The starting design is an antibody Fv modelled against the helical surface of a Streptococcus acyl carrier protein.

Target sequence: MTKEDILAKMQKMIVEQLGEDDIEVTMDTNFKDDLGADSITLTEFVINVEDEFDLEILDEEVEDVRTMGQMVDYLYEKTK

Starting design: VH: QVQLVESGPGRVKPSQTLSLTCTVSGDSVSKSTYVWNWIRQPAGKELEWIGRIRSNGRTRYNPSLKSRVTISVDRSKNEFSLTLNSVTAADTAVYFCGRGGLTTPIAYWGQGTLVTVSS VL: AIQMTQSPSTLSASVGDRVTITCRASQDIYFFLAWYQQKPGKAPKLLIYDASKLESGVPTRFSGSGSGTEFTLTISSLQPDDFASYYCQQYFDDITFGRGTKVEIK

Predicted starting complex, target first:
């Protein structure tokens, strides 16, 4: 799975979670600043990612994630 | 190992309501990323997606059926269901339930149940 | 709704033939495309997901390719068990199916 493929999945998941069809995400998209995500929203997103990718994500592995690109990079390393 | 089983009456009279239940075993309807689908197929014809529901109750329906369709989920029974109002002979089909995900296709299907609309 | 145009509708082939089935989407669906096999009286069976990934337990003679709007299912050497109907499905948005391709013995 390429990073572009992962980003497309992240786009689809965030649209579904937020309920807004017109959201566009890039590698630089900031969860807090661009999407308005608080810690509860980001936690829910990570849980959905674990379930969708069939992964276990430790809190410490993603505690410093701020952008979609950081999440994509993490998932790329976990799924290659 | 997830298993889906459709149940309901095999015959429904015209103008009445078709109701089906999909019983899920081996996994939970409450998992937030699972998407629970109804699909139908008239004999010798194409697959038609009817709609889907998530555990939070959020639904999407095929626009051609939307005015007549309701899909619901019962977390306590680990089931989801289909209601199709005002049926005609055109609603005669094999009805399938299926599980997909937010970014994955329908990988798990029930065996299907034939529903015949006739007087 | 995203329309899926599948071709051909019917295909006659012999055991050992290379079979190619195509689907075209009415808009960009990226890689969100699956292929199913269906035999009479049975539920569809998932063969390929994410346009090109082989589902577990599916023979390697099945392959998928494409992205965006054009997608292809290929059976490299047709076997007797492969005479069936095949459907594409997009799952980028509300699910739609192709109309199917019946693969028949020549």
């Amino acid at each position: 799975m390429t990073k572009e493929d992962i980003l497309a999945k992240m786009q689809k998941m965030i649209v579904e979670q937020l309920g807004e069809d017109d959201i566009e995400v890039t590698m630089d998209t900031n969860f807090k600043d661009d999407l308005g995500a608080d810690s509860i929203t980001l936690t829910e997103f990570v849980i959905n990612v674990e379930d969708e990718f069939d992964l276990e994500i430790l809190d410490e592995e993603v505690e410093d994630v701020r952008t979609m690109g950081q999440m994509v990079d993490y998932l790329y390393e976990k799924t290659k | 190992q997830v298993q889906l089983v459709e149940s309901g009456p095999g015959r429904v009279k015209p103008s009445q309501t078709l109701s089906l239940t999909c019983t899920v075993s081996g996994d939970s309807v409450s998992k937030s990323t699972y998407v629970w689908n109804w699909i139908r197929q008239p004999a010798g014809k194409e697959l038609e997606w009817i709609g889907r529901i998530r555990s939070n109750g959020r639904t999407r329906y095929n626009p051609s059926l939307k005015s007549r369709v309701t899909i619901s989920v019962d977390r306590s029974k680990n089931e989801f269901s289909l209601t199709l109002n005002s049926v005609t002979a055109a609603d005669t089909a094999v009805y399938f339930c299926g599980r997909g995900g937010l970014t994955t296709p329908i990988a798990y299907w029930g065996q299907g149940t034939l529903v015949t609309v006739s007087s | 709704a995203i329309q899926m145009t599948q071709s051909p509708s019917t295909l006659s082939a012999s055991v050992g033939d290379r079979v190619t089935i195509t689907c075209r989407a009415s808009q960009d669906i990226y890689f969100f495309l699956a292929w199913y096999q269906q035999k009479p009286g049975k539920a569809p069976k998932l063969l390929i997901y994410d346009a090109s990934k082989l589902e577990s337990g599916v023979p390697t003679r099945f392959s998928g390719s494409g992205s965006g709007t054009e997608f292809t299912l290929t059976i490299s050497s047709l076997q007797p068990d492969d005479f069936a109907s095949y459907y594409c499905q997009q799952y980028f948005d509300d699910i739609t199916f192709g109309r199917g391709t019946k693969v028949e013995i020549k």

All structures and effects on binding are computed predictions, not measurements. Numbering is sequential along each chain, and residues without a VH or VL label belong to the target.

In CDR-H3, VH Leu102 lies against Glu16, and VH Thr103 sits among Lys9, Lys12, Met13 and Glu52. CDR-H1 meets Asn48 and Asp51, while VH Arg52 and VH Arg54 form salt bridges with Glu16. VL Phe31 and VL Phe32 cover the helix from Asp5 to Lys12, and VL Asp50 pairs with Lys9.

## Step 1: VH T33I / VL F32V

The paired replacement VH T33I / VL F32V comes out far behind the starting design in the prediction. VH Thr33 originally rests against Asn48 and Asp51, and VL Phe32 against Ala8, Lys9 and Lys12. The variant loses a hydroxyl and an aromatic ring, but it cannot be placed reliably, and neither loss can be blamed alone.

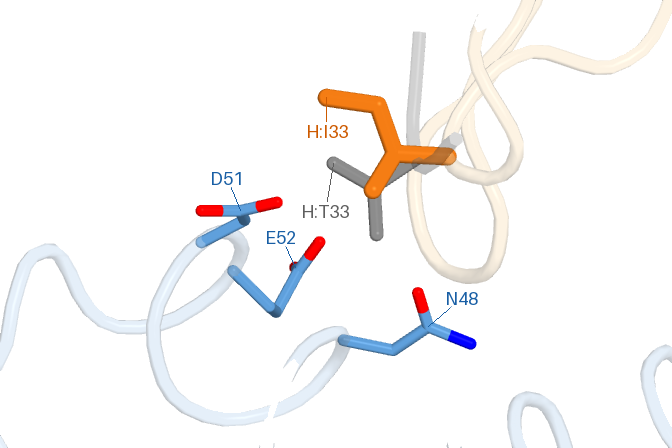
VH T33I near Asn48, Asp51 and Glu52, with the old side chain gray, the new one orange and target residues blue. In every panel, a dashed line is a polar contact in that particular model; the text counts only contacts that most of the models share.

## Step 2: VH T33N

VH T33N comes out ahead and becomes the best design so far. This CDR-H1 position now touches Asp51 and Glu52 instead of Asn48 and Asp51, while VH Leu102 gains contact with Asn48. A short, neutral amide probably suits this acidic patch because it can donate hydrogen bonds without adding negative charge.

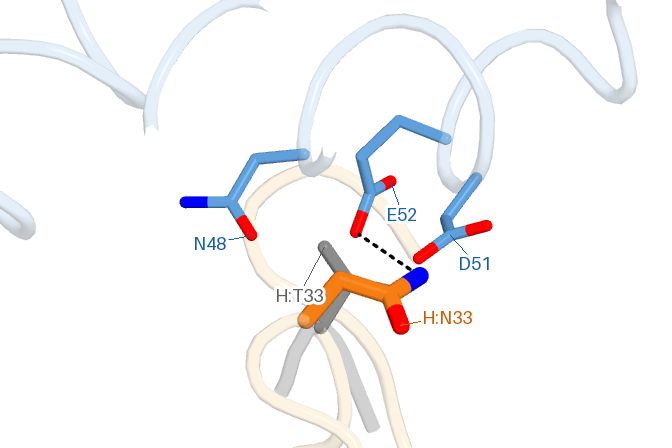
VH T33N beside Asn48, Asp51 and Glu52.

## Step 3: VH R54N / VL F31Y

With VH R54N / VL F31Y, the design falls behind the best so far. VH Asn54 still hydrogen-bonds to Glu16 but cannot supply arginine's salt bridge. VL Tyr31 touches Met1 and Asp5, whereas phenylalanine covers Asp5, Ala8 and Lys9. Elsewhere, hydrogen bonds to Lys9, Lys12 and the Glu16 backbone disappear. New contacts with Ala8 and Gly19 apparently do not compensate, though each replacement's share is unknown.

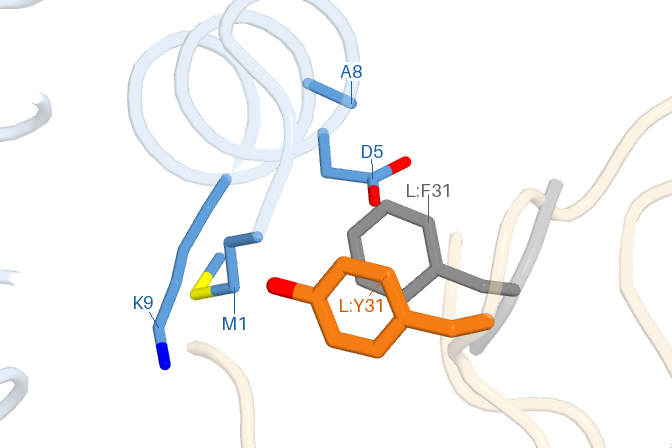
VL F31Y with Met1, Asp5, Ala8 and Lys9.

## Step 4: VH L102N

The prediction puts VH L102N far behind. In the best design so far, this leucine nestles among Met13, Glu16, Asn48 and Glu52, and its backbone hydrogen-bonds to Lys12 and Glu52. The variant has no dependable placement. Asparagine is similar in size but polar, which suggests that the site prefers a nonpolar side chain.

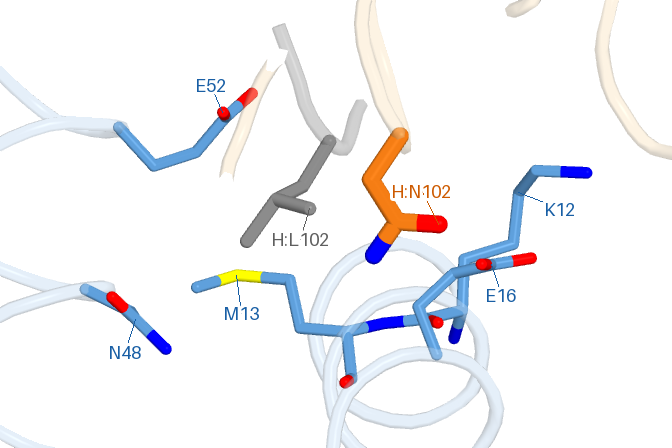
VH L102N among Lys12, Met13, Glu16, Asn48 and Glu52.

## Step 5: VH N33I / VL F32Y

Combining VH N33I / VL F32Y leaves the design far behind in the prediction. Isoleucine removes the amide beside Asp51 and Glu52, and tyrosine adds a hydroxyl to the ring against Ala8, Lys9 and Lys12. Either could disturb the fit, but the modelled complex is too uncertain to show how.

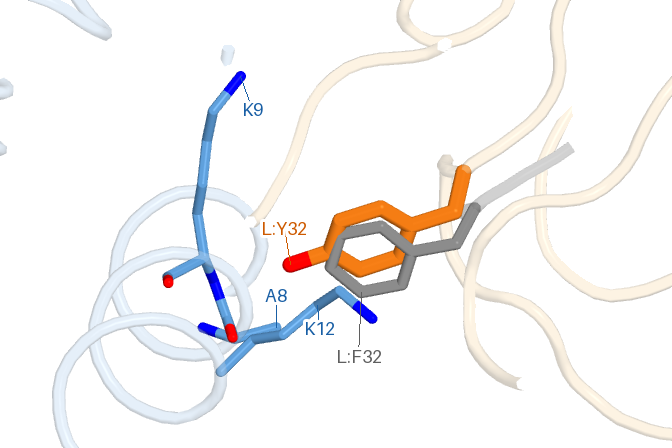
VL F32Y beside Ala8, Lys9 and Lys12.

## Step 6: VH R60K

VH R60K comes out about level and is not carried forward. The CDR-H2 arginine forms a salt bridge with Asp21 in a target loop, whereas lysine finds no consistent partner. That bridge therefore seems to contribute little.

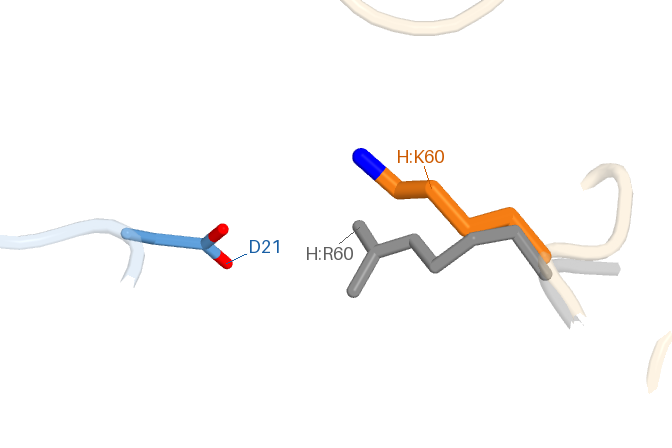
VH R60K with Asp21.

## Step 7: VH R58M / VH T103Q

VH R58M / VH T103Q lands far behind the best design so far. Methionine cannot reproduce the hydrogen bonds from VH Arg58 to the backbone of Glu16 and Gln17. Glutamine may be too long for the space where VH Thr103 bonds to Lys9 and Glu52. No trustworthy arrangement emerges, and the two effects cannot be separated.

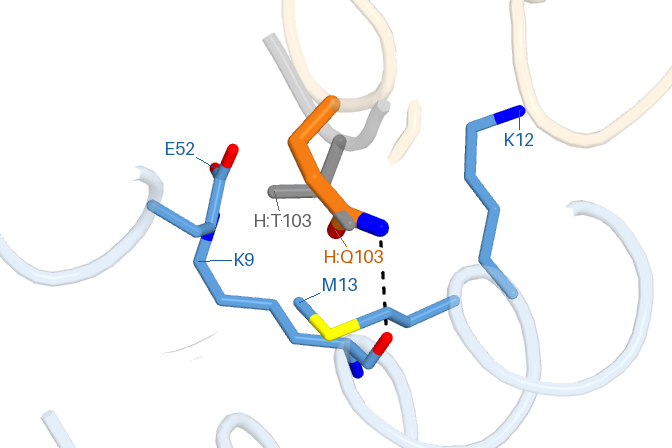
VH T103Q among Lys9, Lys12, Met13 and Glu52.

## Step 8: VH L102G

The replacement VH L102G comes out far behind in the prediction. Glycine removes the side chain lying between Met13, Glu16 and Asn48, and the binder's position becomes uncertain. Lost packing is a likely cause, and added flexibility may also unsettle the loop's backbone hydrogen bonds.

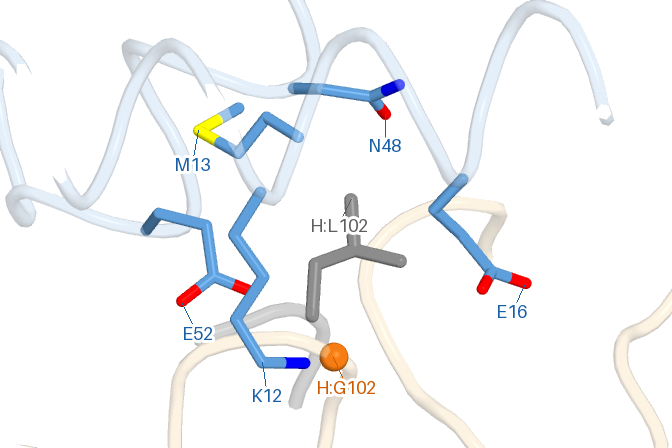
VH L102G laid onto the earlier design's pose, with Lys12, Met13, Glu16, Asn48 and Glu52.

## Step 9: VH L102Y / VH T104S

Together, VH L102Y / VH T104S put the design far behind. VH Leu102 is closely surrounded by the target, whereas VH Thr104 only grazes Lys9 and Glu52. A rigid tyrosine ring may crowd the leucine's site, but the new contacts are unresolved and a cost from serine cannot be excluded.

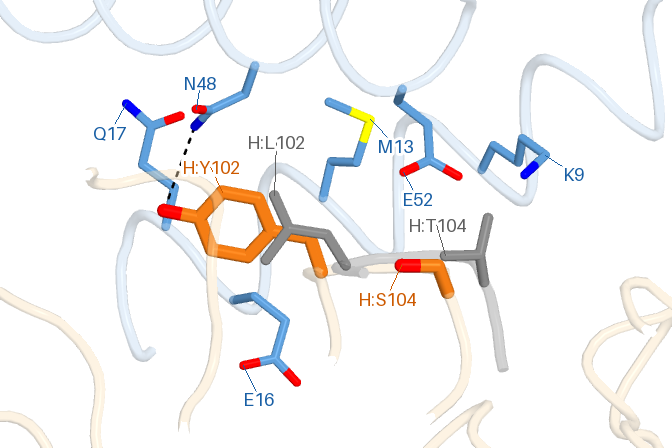
VH L102Y / VH T104S with Lys9, Met13, Glu16, Gln17, Asn48 and Glu52.

## Step 10: VH N33Q

In the prediction, VH N33Q finishes behind the best design so far. Glutamine hydrogen-bonds to Asp51 but gives up asparagine's contact with Glu52, and VH Arg54 loses its salt bridge to Glu16. The extra methylene may carry the amide beyond its most useful position.

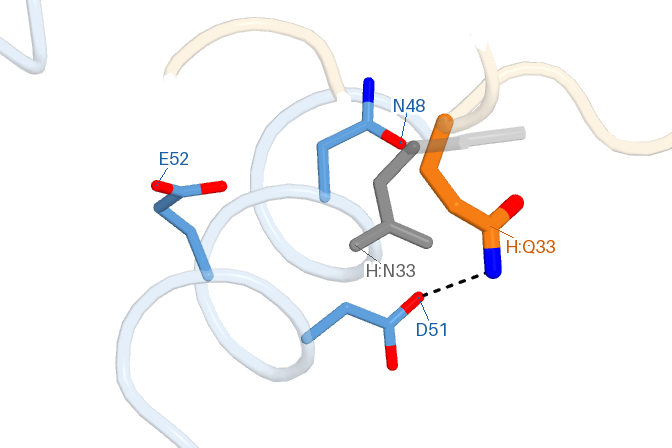
VH N33Q near Asn48, Asp51 and Glu52.

## Step 11: VL F32A

VL F32A comes out far behind. The CDR-L1 phenylalanine covers Ala8, Lys9 and Lys12, where a methyl group and the lysines' hydrocarbon stems offer nonpolar surface. Alanine is probably too small to cover this patch, and the variant finds no convincing fit.

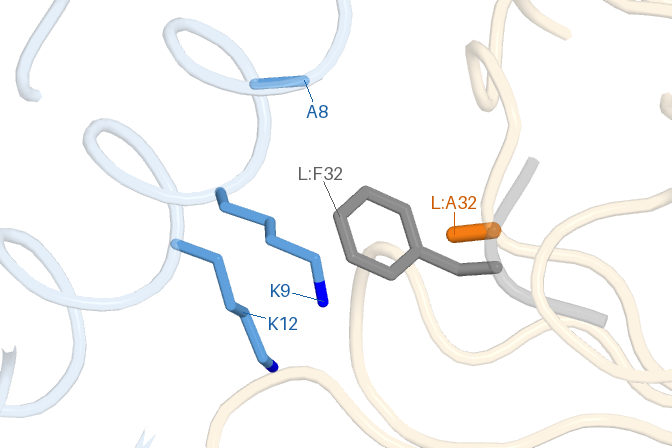
VL F32A with Ala8, Lys9 and Lys12.

## Step 12: VH N33D

With VH N33D, the design drops behind in the prediction. Aspartate stays against Asp51, bringing like charges together, and no longer contacts Glu52. Because the side chain's shape hardly changes, repulsion is the likely explanation.

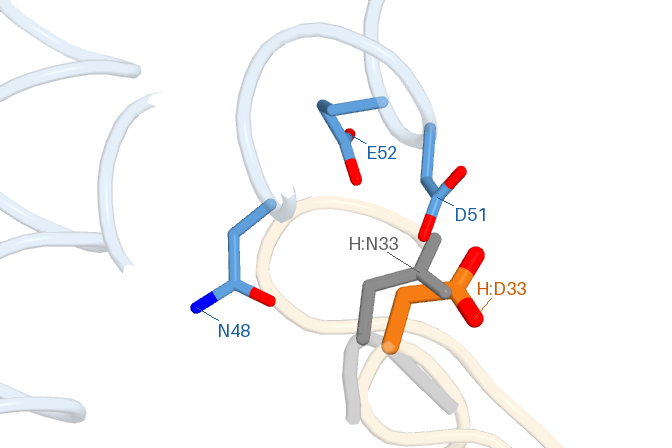
VH N33D beside Asn48, Asp51 and Glu52.

## Step 13: VH L102M

The prediction places VH L102M ahead, and it joins VH T33N in the best design so far. Methionine keeps the backbone hydrogen bonds to Lys12 and Glu52 and still lies against Met13, Glu16 and Asn48. Packing against Glu52 is lost, as is a hydrogen bond from VH Thr103 to Lys9. The contacts do not explain the gain, although a flexible nonpolar chain may fit more comfortably.

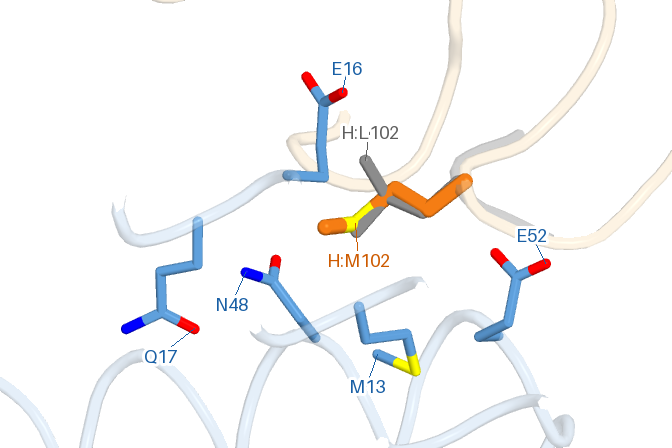
VH L102M among Met13, Glu16, Gln17, Asn48 and Glu52.

## Step 14: VH G101F

VH G101F falls far behind the best design so far. The CDR-H3 glycine only brushes Glu52, and with phenylalanine the complex cannot be modelled with confidence. Glycine may matter for the room it leaves or the backbone shape it permits.

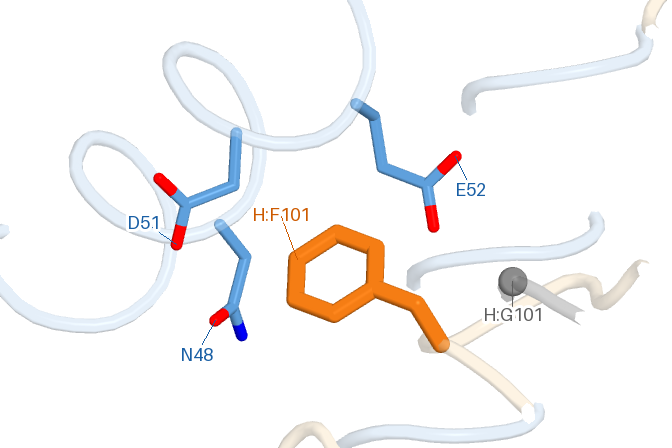
VH G101F near Asn48, Asp51 and Glu52.

## Step 15: VH N33I

On its own, VH N33I comes out far behind in the prediction. Isoleucine still touches Asp51 but cannot make the hydrogen bond that VH Asn33 now donates to Glu52. The backbones of VH Met102 and VH Thr103 also lose their bonds to Glu52, and VH Lys31 stops packing against Asp51, although VH Thr103 regains its bond to Lys9. Asparagine thus appears to support a wider network around Glu52. Isoleucine here could also account for steps 1 and 5, leaving the effects of their VL replacements unknown.

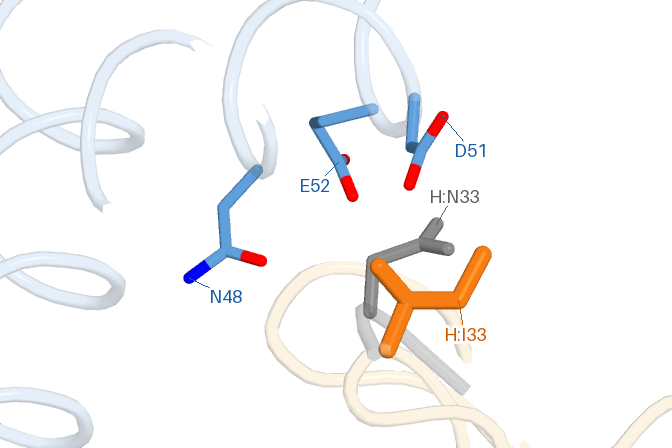
VH N33I with Asn48, Asp51 and Glu52.

## Step 16: VH R58L / VL F92L

VH R58L / VL F92L comes out ahead in the prediction, and both replacements are kept. In CDR-H2, VH Leu58 trades arginine's hydrogen bond to the Glu16 backbone for a glancing contact. In CDR-L3, VL Leu92 only skims Lys12, as phenylalanine does. These contacts offer no clear reason for the gain, and neither replacement can be credited alone.

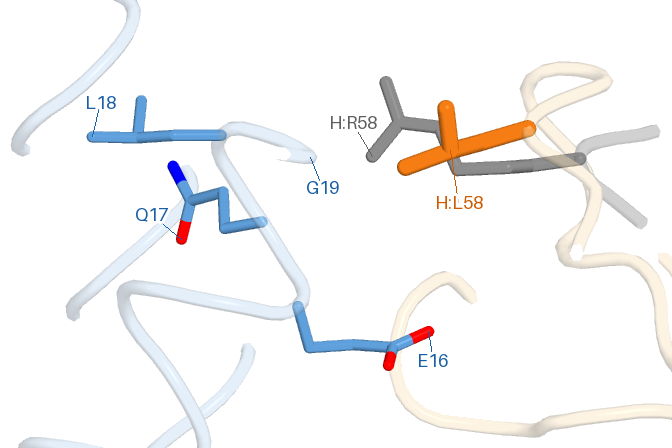
VH R58L near Glu16, Gln17, Leu18 and Gly19.

## The final design

The best design overall carries VH T33N / VH R58L / VH L102M / VL F92L. It comes out far ahead of the starting design in the prediction, with moderate confidence in its modelled interface.

Final design: VH: QVQLVESGPGRVKPSQTLSLTCTVSGDSVSKSNYVWNWIRQPAGKELEWIGRIRSNGLTRYNPSLKSRVTISVDRSKNEFSLTLNSVTAADTAVYFCGRGGMTTPIAYWGQGTLVTVSS VL: AIQMTQSPSTLSASVGDRVTITCRASQDIYFFLAWYQQKPGKAPKLLIYDASKLESGVPTRFSGSGSGTEFTLTISSLQPDDFASYYCQQYLDDITFGRGTKVEIK

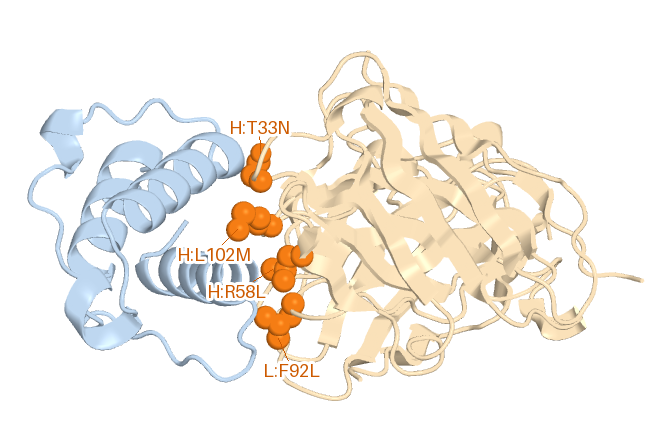
The whole final complex, with the target pale blue, the binder pale orange and side chains that differ from the start as orange spheres.

## What this target wants from a binder

The predictions favor a flexible, medium-sized nonpolar side chain at VH 102, against Met13, Glu16, Gln17 and Asn48, with methionine ahead of leucine. At VH 33 they favor asparagine, a short, neutral hydrogen-bond donor that joins CDR-H3 in engaging Glu52. They also favor keeping glycine at VH 101 and phenylalanine at VL 32, over Ala8, Lys9 and Lys12.

The favored design retains VH Thr103 at Glu52, VL Phe31 on the first helix, VH Arg52 and VH Arg54 opposite Glu16, and VL Asp50 opposite Lys9, although no step tests these individually. There is more latitude at VH 60, and leucines at VH 58 and VL 92 are favored as a pair.

The replacements to avoid, according to the predictions, are acidic, longer or branched nonpolar side chains at VH 33, bulk at VH 101, a polar or absent side chain at VH 102, and truncation of the ring at VL 32.